Designing a minibinder against the toxin YhaV

The binder covers a surface of the toxin YhaV, from Roseobacteraceae, formed by two stretches that lie far apart in sequence. One is a helix near the N-terminus, and the other is a run of helices and loops toward the C-terminus. Together they present acidic side chains, small polar residues and exposed leucines.

Target sequence: MTHPAINEQILKLIEATLKAKARGTIDTDPNAKLLSGLSQLMFTDVPGNPAAKKYRQGKTLGSGRKHWFRAKFGRNRFRLFYRYSSTHKTIIYAWVNDSNTLSTYSSKKDAYAVFKGMLDDGNPSDDWDDLMNTCALSGVDSTSEITRRIEQALTDQE

The starting design is a helical minibinder of 78 residues: NLIDLKELAKKLRDMSAKELLAIFEYIFKNRKFFKENYEKKELRAFVNNLSYYVRKKIPKKDKKGFRKKFKELMKFLA

Modelled complex:
């Protein structure tokens, strides 16, 4: 499942990747590389072991938030923040620290401070039911549709 | 008939800060009516979606005041 925050970021990456494909520059485009790395994390690496030690952030998001994880990508410049519940067998992807264009460099420390601030504001909600229902209502296409669009954008097949 | 929150949620992404705030203020002013006439889960989910887009698009100086109203509304809808 995906929160509106990351849905907007994925759509921007898809748009930028399609522009690079139209120019014939997809193989060297930084947005296409970010989309590929993000896709690998979301659909392969994280689902393979969502609670893995390398994804645990400890207390950097504040106390009582160990159910929030982050996966590093893009040569350690970016963090994919997600929530995992083993009880519900569900992963909810929320946000990536490149909030403007995903091609803009940002500090690793700023990423944790920004996402902690978002949680403190209640966006995304730290309540499981609210978070789940928000993601379900968001009006963005299903996870399988998003996956298909990412694959289409990244392949020259093409 | 009641507003279709599912269909309205699909439109939030493309709305201006002014439009988003107008929707929020309308729900806030009429929160008793909304609480009484909508499923709790759907209404809370809609307010969460709306709040995300409002917070994203309003000036930084206005975010603290909005956050207070958002939290007050969510408490009322508990």
């Amino acid at each position: 499942m995906t929160h509106p925050a990351i849905n907007e970021q994925i759509l921007k990456l898809i748009e930028a990747t399609l522009k690079a494909k139209a120019r014939g520059t997809i193989d060297t485009d930084p947005n296409a590389k970010l989309l590929s790395g993000l896709s690998q994390l979301m659909f392969t690496d994280v689902p393979g072991n969502p609670a893995a030690k390398k994804y645990r952030q400890g207390k950097t998001l504040g106390s009582g938030r160990k159910h929030w994880f982050r996966a590093k990508f893009g040569r350690n410049r970016f963090r994919l923040f997600y929530r995992y519940s083993s009880t519900h067998k569900t992963i909810i992807y929320a946000w990536v620290n490149d909030s403007n264009t995903l091609s803009t460099y940002s500090s690793k420390k700023d990423a944790y401070a920004v996402f902690k601030g978002m949680l403190d504001d209640g966006n995304p909600s730290d309540d499981w039911d609210d978070l789940m229902n928000t993601c379900a209502l968001s009006g963005v296409d299903s996870t399988s549709e998003i996956t298909r669009r990412i694959e289409q954008a990244l392949t020259d097949q093409e | 008939n009641l507003i279709d929150l599912k269909e309205l949620a699909k439109k939030l992404r493309d709305m201006s800060a002014k439009e988003l705030l107008a929707i929020f203020e309308y729900i806030f002013k009429n929160r008793k009516f909304f609480k009484e006439n909508y499923e709790k889960k759907e209404l809370r989910a809609f307010v969460n979606n709306l709040s995300y887009y409002v917070r994203k698009k309003i000036p930084k100086k206005d975010k603290k005041g909005f956050r207070k109203k958002f939290k007050e509304l969510m408490k009322f809808l508990a």

Its helices 1, 3 and 4 meet the target. All structures here are computed, and every effect reflects a model's assessment of the interface, with nothing measured. Each trial makes one or more substitutions in the baseline, meaning the best design so far, and is compared with it.

Trial 1. What does Asn48Tyr do in binder helix 3?

Prediction: It is expected to stabilize the complex greatly. Asn48 rests against target Thr134. The tyrosine keeps that contact, spreads over target Asn123, Ser125 and Asp130, and hydrogen bonds to Ser125 and Asp130, with a backbone hydrogen bond to Asn123 as well. A broad ring with a polar tip seems to suit this patch, reaching partners that the shorter amide cannot. Tyr48 enters the baseline.

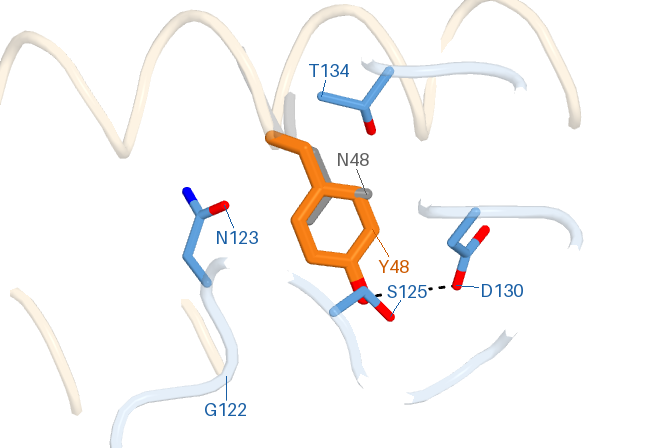
Asn48Tyr, with the old side chain in gray, the new one in orange, and target residues including Asn123, Ser125, Asp130 and Thr134 in blue. The close-ups each come from a single predicted structure, whose polar contacts are dashed; the discussion ignores those that don't recur across predictions.

Trial 2. How does the binder fare with Lys10Glu/Arg44Gln, in helices 1 and 3?

Prediction: The pair is predicted to be severely damaging. In the baseline, Lys10 lies against target Gly139 and Arg44 forms a salt bridge with target Asp130. The variant cannot be placed reliably, so its contacts are unknown. Making the binder more negative may be costly against an acidic surface, but the two substitutions cannot be judged separately here.

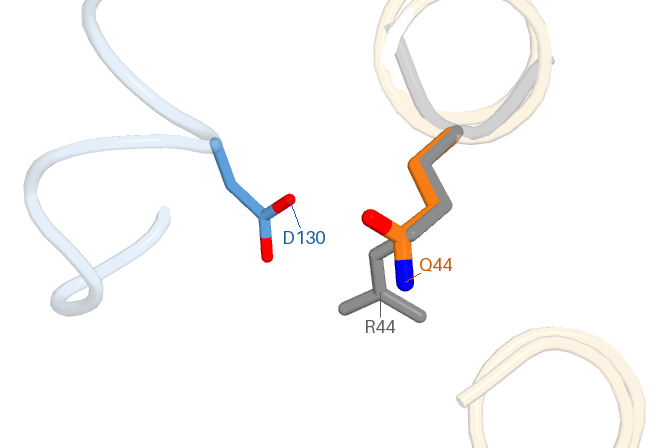
Arg44Gln near target Asp130, with the variant laid onto the earlier design's pose.

Trial 3. What follows from Lys41Leu/Phe70Gln, in helices 3 and 4?

Prediction: This variant is predicted to bind far more weakly. Before the change, Lys41 only grazes target Asn133, while Phe70 sits against target Gly122. Afterward, no dependable arrangement of the complex emerges. Glycine leaves backbone exposed for a flat ring to cover, so losing the phenylalanine could matter, although either substitution may contribute.

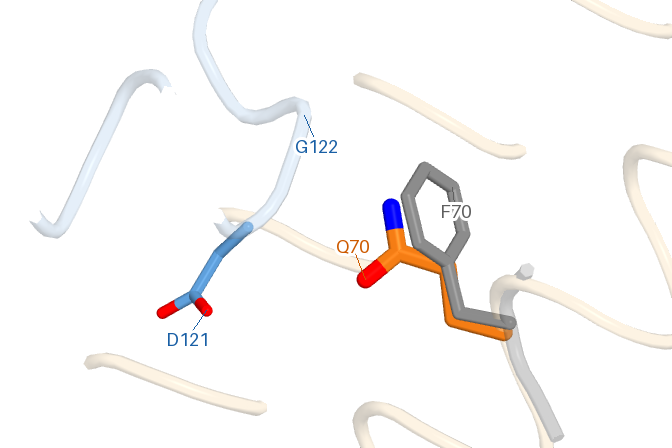
Phe70Gln beside target Asp121 and Gly122.

Trial 4. What happens with Arg44Phe/Tyr48Ile, both in helix 3?

Prediction: Together they are computed to destabilize the complex greatly. Both original side chains engage target Asp130, Arg44 by a salt bridge and Tyr48 by a hydrogen bond. Neither nonpolar replacement can offer such a bond, which may be why the model finds no convincing position for the binder.

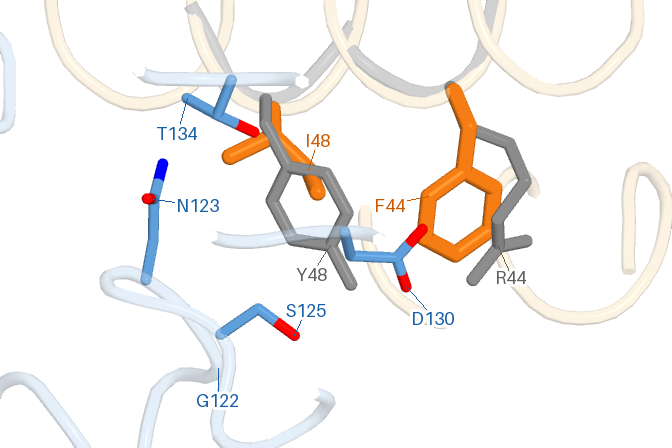
Arg44Phe/Tyr48Ile laid onto the earlier design's pose, near target Asn123, Ser125, Asp130 and Thr134.

Trial 5. What is the effect of Lys6Ile/Tyr53Lys, in helices 1 and 3?

Prediction: Much weaker binding is expected. Ile6 touches target Leu137 as the lysine does. Lys53 stays against target Glu8 and replaces the tyrosine's hydrogen bond with a salt bridge. However, binder Arg13 loses its own salt bridge and packing with Glu8, and binder Asn49 loses its hydrogen bond to the backbone of target Thr134 while gaining contact with target Pro4. The new lysine may compete with Arg13, though its effect is not isolated. A new salt bridge need not be a net gain.

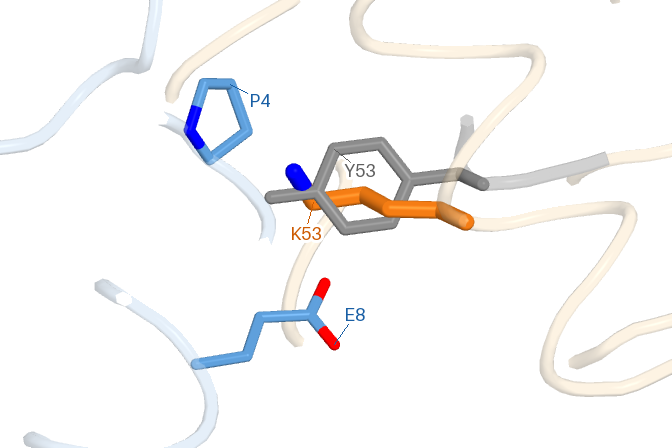
Tyr53Lys with target Pro4 and Glu8.

Trial 6. How does Arg13Lys, in helix 1, affect the complex?

Prediction: It is predicted to be damaging. Arg13 lies against target Glu8 and forms a salt bridge with it, whereas the lysine only brushes target Glu8 and Leu11. Binder Tyr53 also loses its hydrogen bond and packing with Glu8, and binder Lys56 moves against that residue. Positive charge alone appears insufficient, perhaps because arginine's reach and broad guanidinium group hold the glutamate in place.

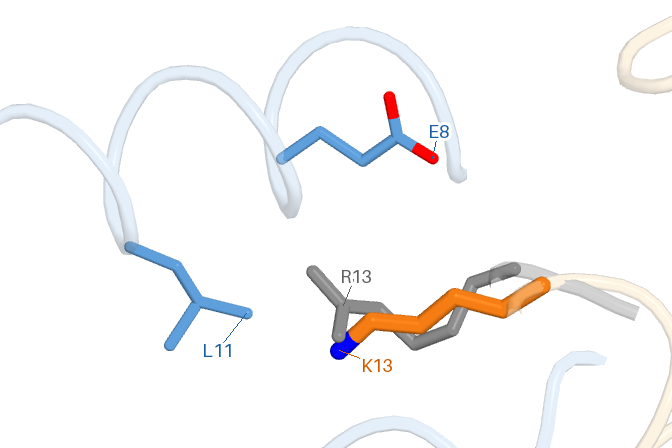
Arg13Lys with target Glu8 and Leu11.

Trial 7. What does Phe70Lys do in helix 4?

Prediction: The model finds it strongly destabilizing. The ring that covers target Gly122 is gone, and the binder has no trustworthy placement. Lysine might seem a good partner for nearby target Asp121, but the result suggests that a flexible, charged chain cannot stand in for a flat, nonpolar face here.

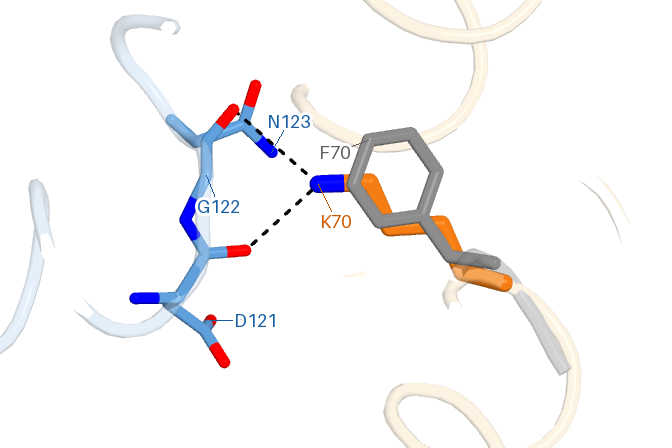
Phe70Lys near target Asp121, Gly122 and Asn123.

Trial 8. What comes of Tyr48Ile by itself?

Prediction: The binder is predicted to bind much more weakly. Isoleucine is short and branched, with no hydroxyl to bond to target Ser125 and Asp130, and the modelled complex is too uncertain to show new contacts. This substitution is enough for a large loss even with binder Arg44 present, so trial 4 says little about Arg44Phe itself.

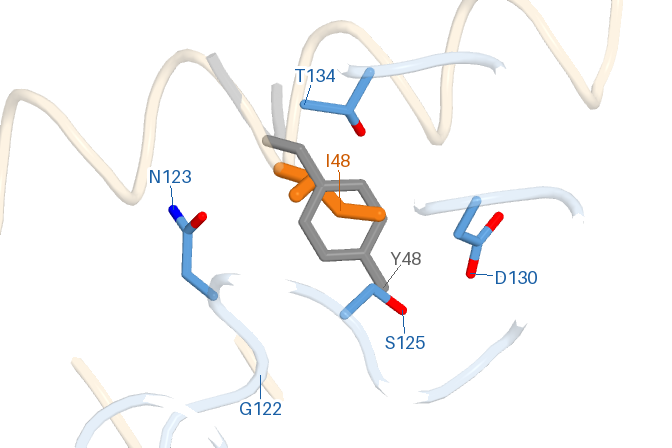
Tyr48Ile among target Asn123, Ser125, Asp130 and Thr134.

Trial 9. How does the design respond to Arg44Met/Tyr52Leu, in helix 3?

Prediction: The combination is expected to be highly damaging. Methionine cannot keep the salt bridge from Arg44 to target Asp130, and leucine replaces a ring that rests on target Pro4 and Ala5. Where this variant would sit is unresolved. The loss could come from the missing charge, the missing ring or both.

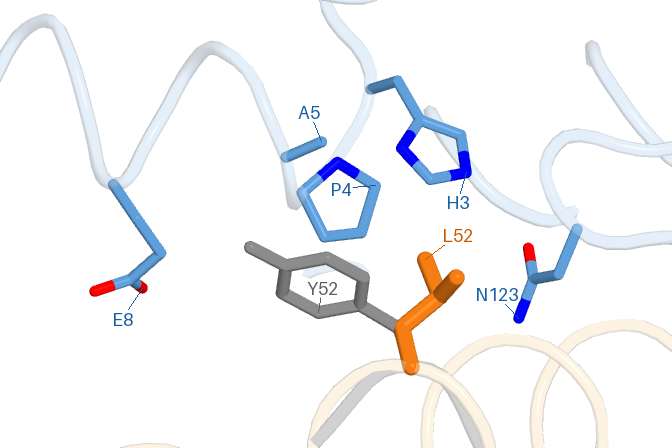
Tyr52Leu laid onto the earlier design's pose, near target Pro4, Ala5 and Glu8.

Trial 10. What does Arg13Asn change in helix 1?

Prediction: It is predicted to destabilize the complex. The short, neutral asparagine hardly reaches target Glu8, and the salt bridge disappears. Binder Tyr53 again lets go of Glu8. Binder Tyr52 gains a hydrogen bond to that glutamate and binder Lys56 leans on it, but these contacts apparently do not compensate.

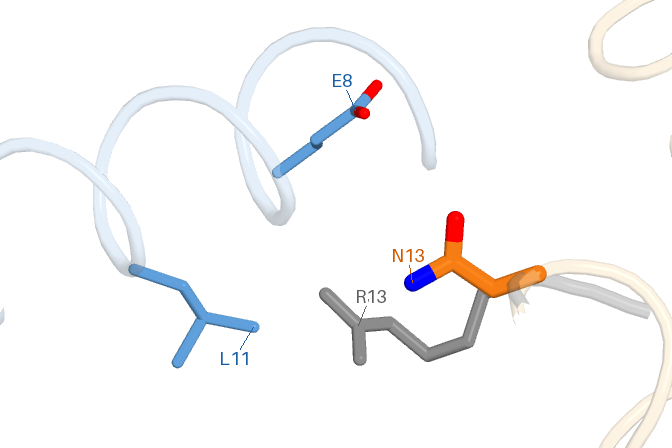
Arg13Asn beside target Glu8 and Leu11.

Trial 11. What results from Arg13Val/Asn49Ser, in helices 1 and 3?

Prediction: Computed binding is far weaker. Val13 has no lasting contact with the target, and target Glu8 loses both the arginine's salt bridge and its contacts with binder Tyr53. Ser49 merely skims target Pro4 and Thr134, where Asn49 hydrogen bonds to the Thr134 backbone. Disturbing both stretches of the target surface at once may account for the size of the loss.

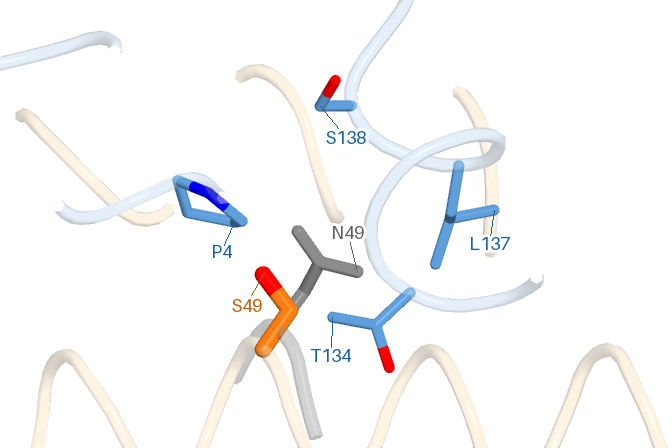
Asn49Ser with target Pro4, Thr134, Leu137 and Ser138.

Trial 12. How does Arg13Ala compare with the baseline?

Prediction: It is expected to be damaging. Alanine makes no steady target contact in place of the salt bridge to target Glu8. The neighbouring binder residues respond as they do to asparagine: Tyr53 releases Glu8, Tyr52 hydrogen bonds to it and Lys56 settles against it. The repeated pattern suggests that Arg13 also helps organize the contacts around it.

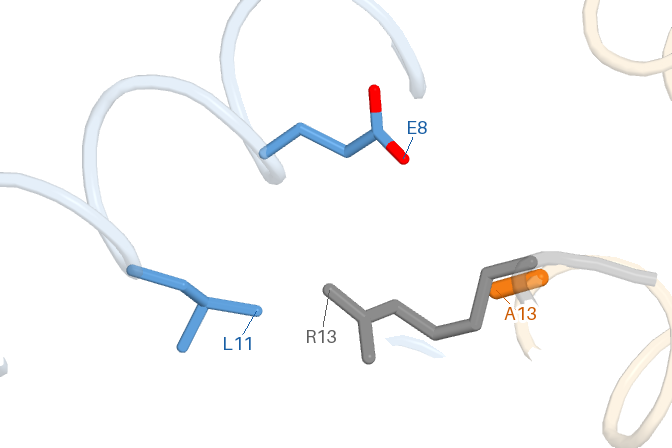
Arg13Ala near target Glu8 and Leu11.

Trial 13. What is the effect of Tyr52Phe, in helix 3?

Prediction: It is predicted to be advantageous. Phenylalanine keeps the ring against target Pro4 and Ala5 and adds contact with target Glu8. The tyrosine hydroxyl has no hydrogen bond to the target in the baseline, so removing it may let the ring settle closer without the cost of burying a polar group. Phe52 joins Tyr48 in the baseline.

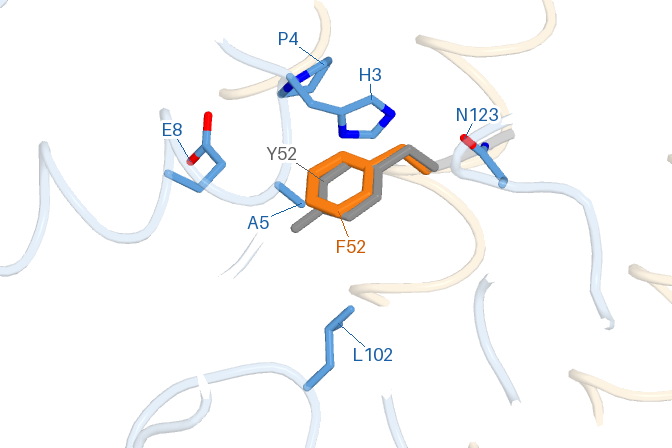
Tyr52Phe with target residues including Pro4, Ala5 and Glu8.

Trial 14. What does Asn49Ser do by itself?

Prediction: The variant is modelled to bind more weakly. The hydrogen bond to the backbone of target Thr134 gives way to faint contact with Thr134 and target Pro4, although binder Arg13 gains contact with target Leu11. Serine is polar too, but is probably too short to span the gap that asparagine bridges.

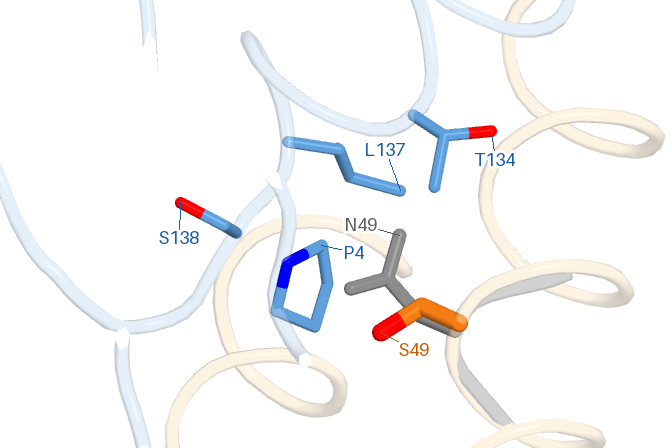
Asn49Ser beside target Pro4, Thr134, Leu137 and Ser138.

Trial 15. How does the binder fare with Arg13Met?

Prediction: The complex is predicted to be less stable. Methionine lies along target Glu8 and Leu11 but cannot form the arginine's salt bridge. Binder Phe52 and Tyr53 both lose contact with Glu8, including the tyrosine's hydrogen bond. Taken with the lysine and the shorter replacements, this suggests that the position needs reach and a charged tip together.

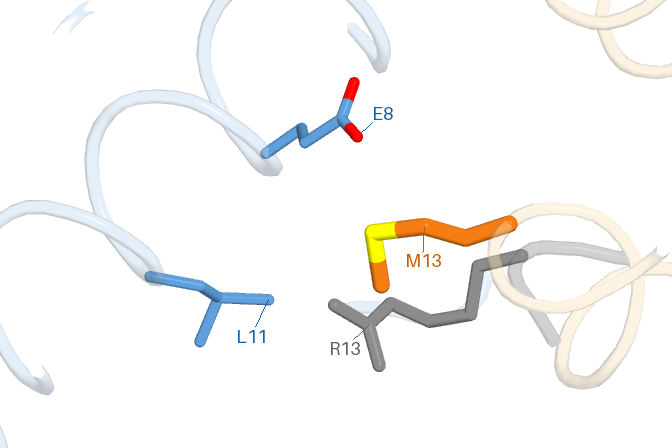
Arg13Met with target Glu8 and Leu11.

Trial 16. What follows from Arg44His, in helix 3?

Prediction: It is expected to be severely damaging. Histidine touches target Asp130 and hydrogen bonds to it, but the salt bridge is lost. Elsewhere, binder Lys41 gains contact with target Asn133, and binder Phe46 comes away from target Leu137. Histidine is shorter and usually neutral, so this isolated substitution points to the value of a long, charged partner for Asp130.

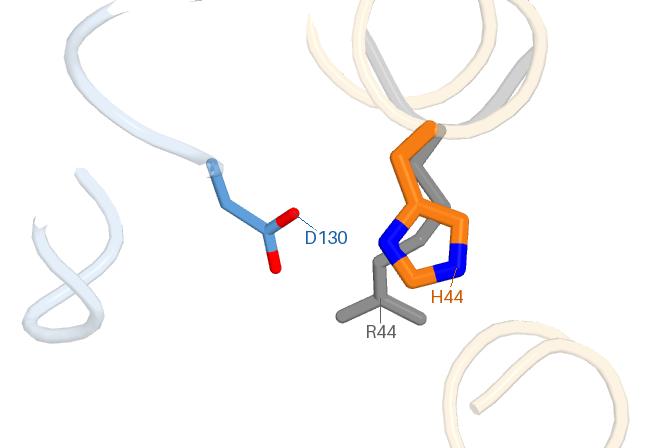
Arg44His beside target Asp130.

Trial 17. What happens with Phe70Tyr, in helix 4?

Prediction: The design is predicted to bind far more weakly. In the current baseline, Phe70 only lightly touches target Asp121, Gly122 and Asn123. Tyrosine grazes Asp121 and Gly122, and binder Lys71 loses its hydrogen bond to the backbone of target Asp120. The added hydroxyl may be hard to accommodate, but these modest shifts do not fully explain so large an effect.

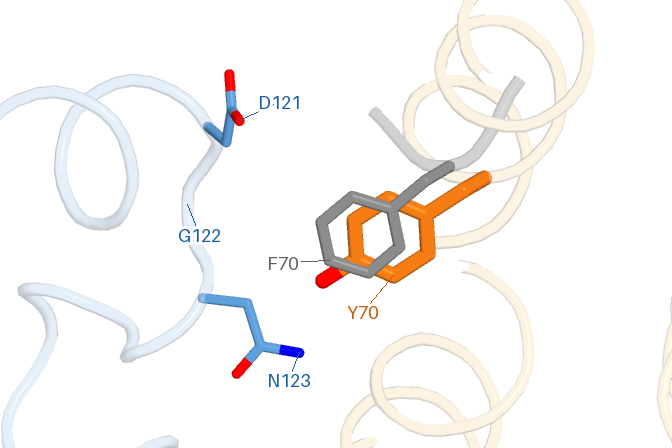
Phe70Tyr near target Asp121, Gly122 and Asn123.

Trial 18. What comes of Ala9Val/Glu42Leu, in helices 1 and 3?

Prediction: Tighter binding is expected. Val9 keeps the alanine's contact with target Leu137, and Leu42 rests against that leucine where the glutamate scarcely reaches it. Binder Phe46 loses its contact there. More nonpolar bulk around Leu137 and less negative charge may both help, but neither substitution can be credited alone. Both enter the baseline.

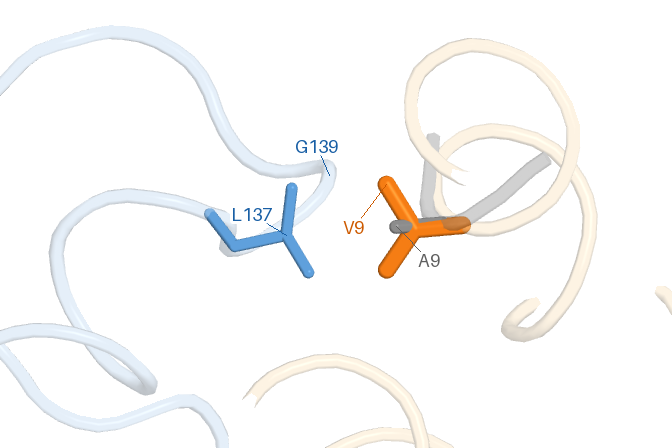
Ala9Val with target Leu137 and Gly139.

Trial 19. How does Lys6Arg, in helix 1, affect the complex?

Prediction: It is predicted to be tolerated, with essentially no change. Either side chain only brushes target Leu137, and the charge is the same, as would suit a position at the edge of the interface. The baseline keeps Lys6.

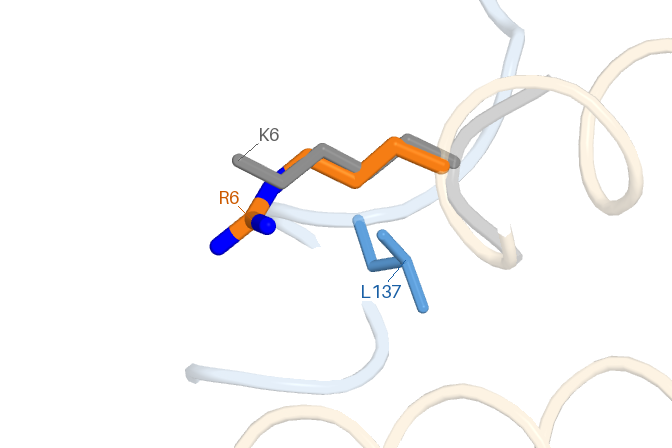
Lys6Arg beside target Leu137.

The best design overall carries Ala9Val/Glu42Leu/Asn48Tyr/Tyr52Phe. It has a confidently modelled interface and is predicted to bind much more tightly than the starting design.

Final sequence: NLIDLKELVKKLRDMSAKELLAIFEYIFKNRKFFKENYEKKLLRAFVYNLSFYVRKKIPKKDKKGFRKKFKELMKFLA

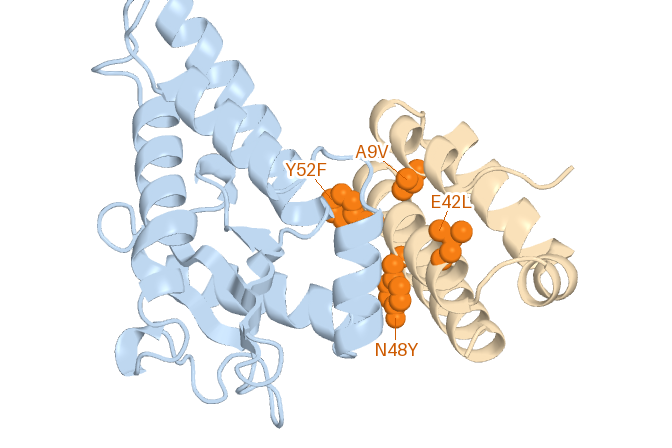
The whole final complex, with the target in pale blue, the binder in pale orange and the side chains that differ from the start as orange spheres.

The predictions favor a binder whose helix 3 meets the polar patch around target Asp130 with Tyr48 and Arg44. The tyrosine supplies a broad ring and a hydroxyl, and the arginine supplies a salt bridge. Nearby, binder Asn49 is preferred to serine for reaching the backbone of target Thr134. At target Glu8, they favor Arg13 over every replacement tried, with binder Tyr53 hydrogen bonding alongside, although position 53 is never varied alone.

Nonpolar side chains are favored elsewhere: Phe52 over target Pro4 and Ala5, Phe70 by the loop holding target Gly122 and Asn123, and Val9 with Leu42, tested only as a pair, around target Leu137. Binder position 6 accepts lysine or arginine. The predictions argue against shortening or neutralizing Arg13 or Arg44, trading Tyr48 for a branched aliphatic residue, or bringing a charge or hydroxyl to position 70. On this surface, they favor a hydroxyl on an aromatic ring where it finds a hydrogen-bonding partner, and the plain ring where it finds none.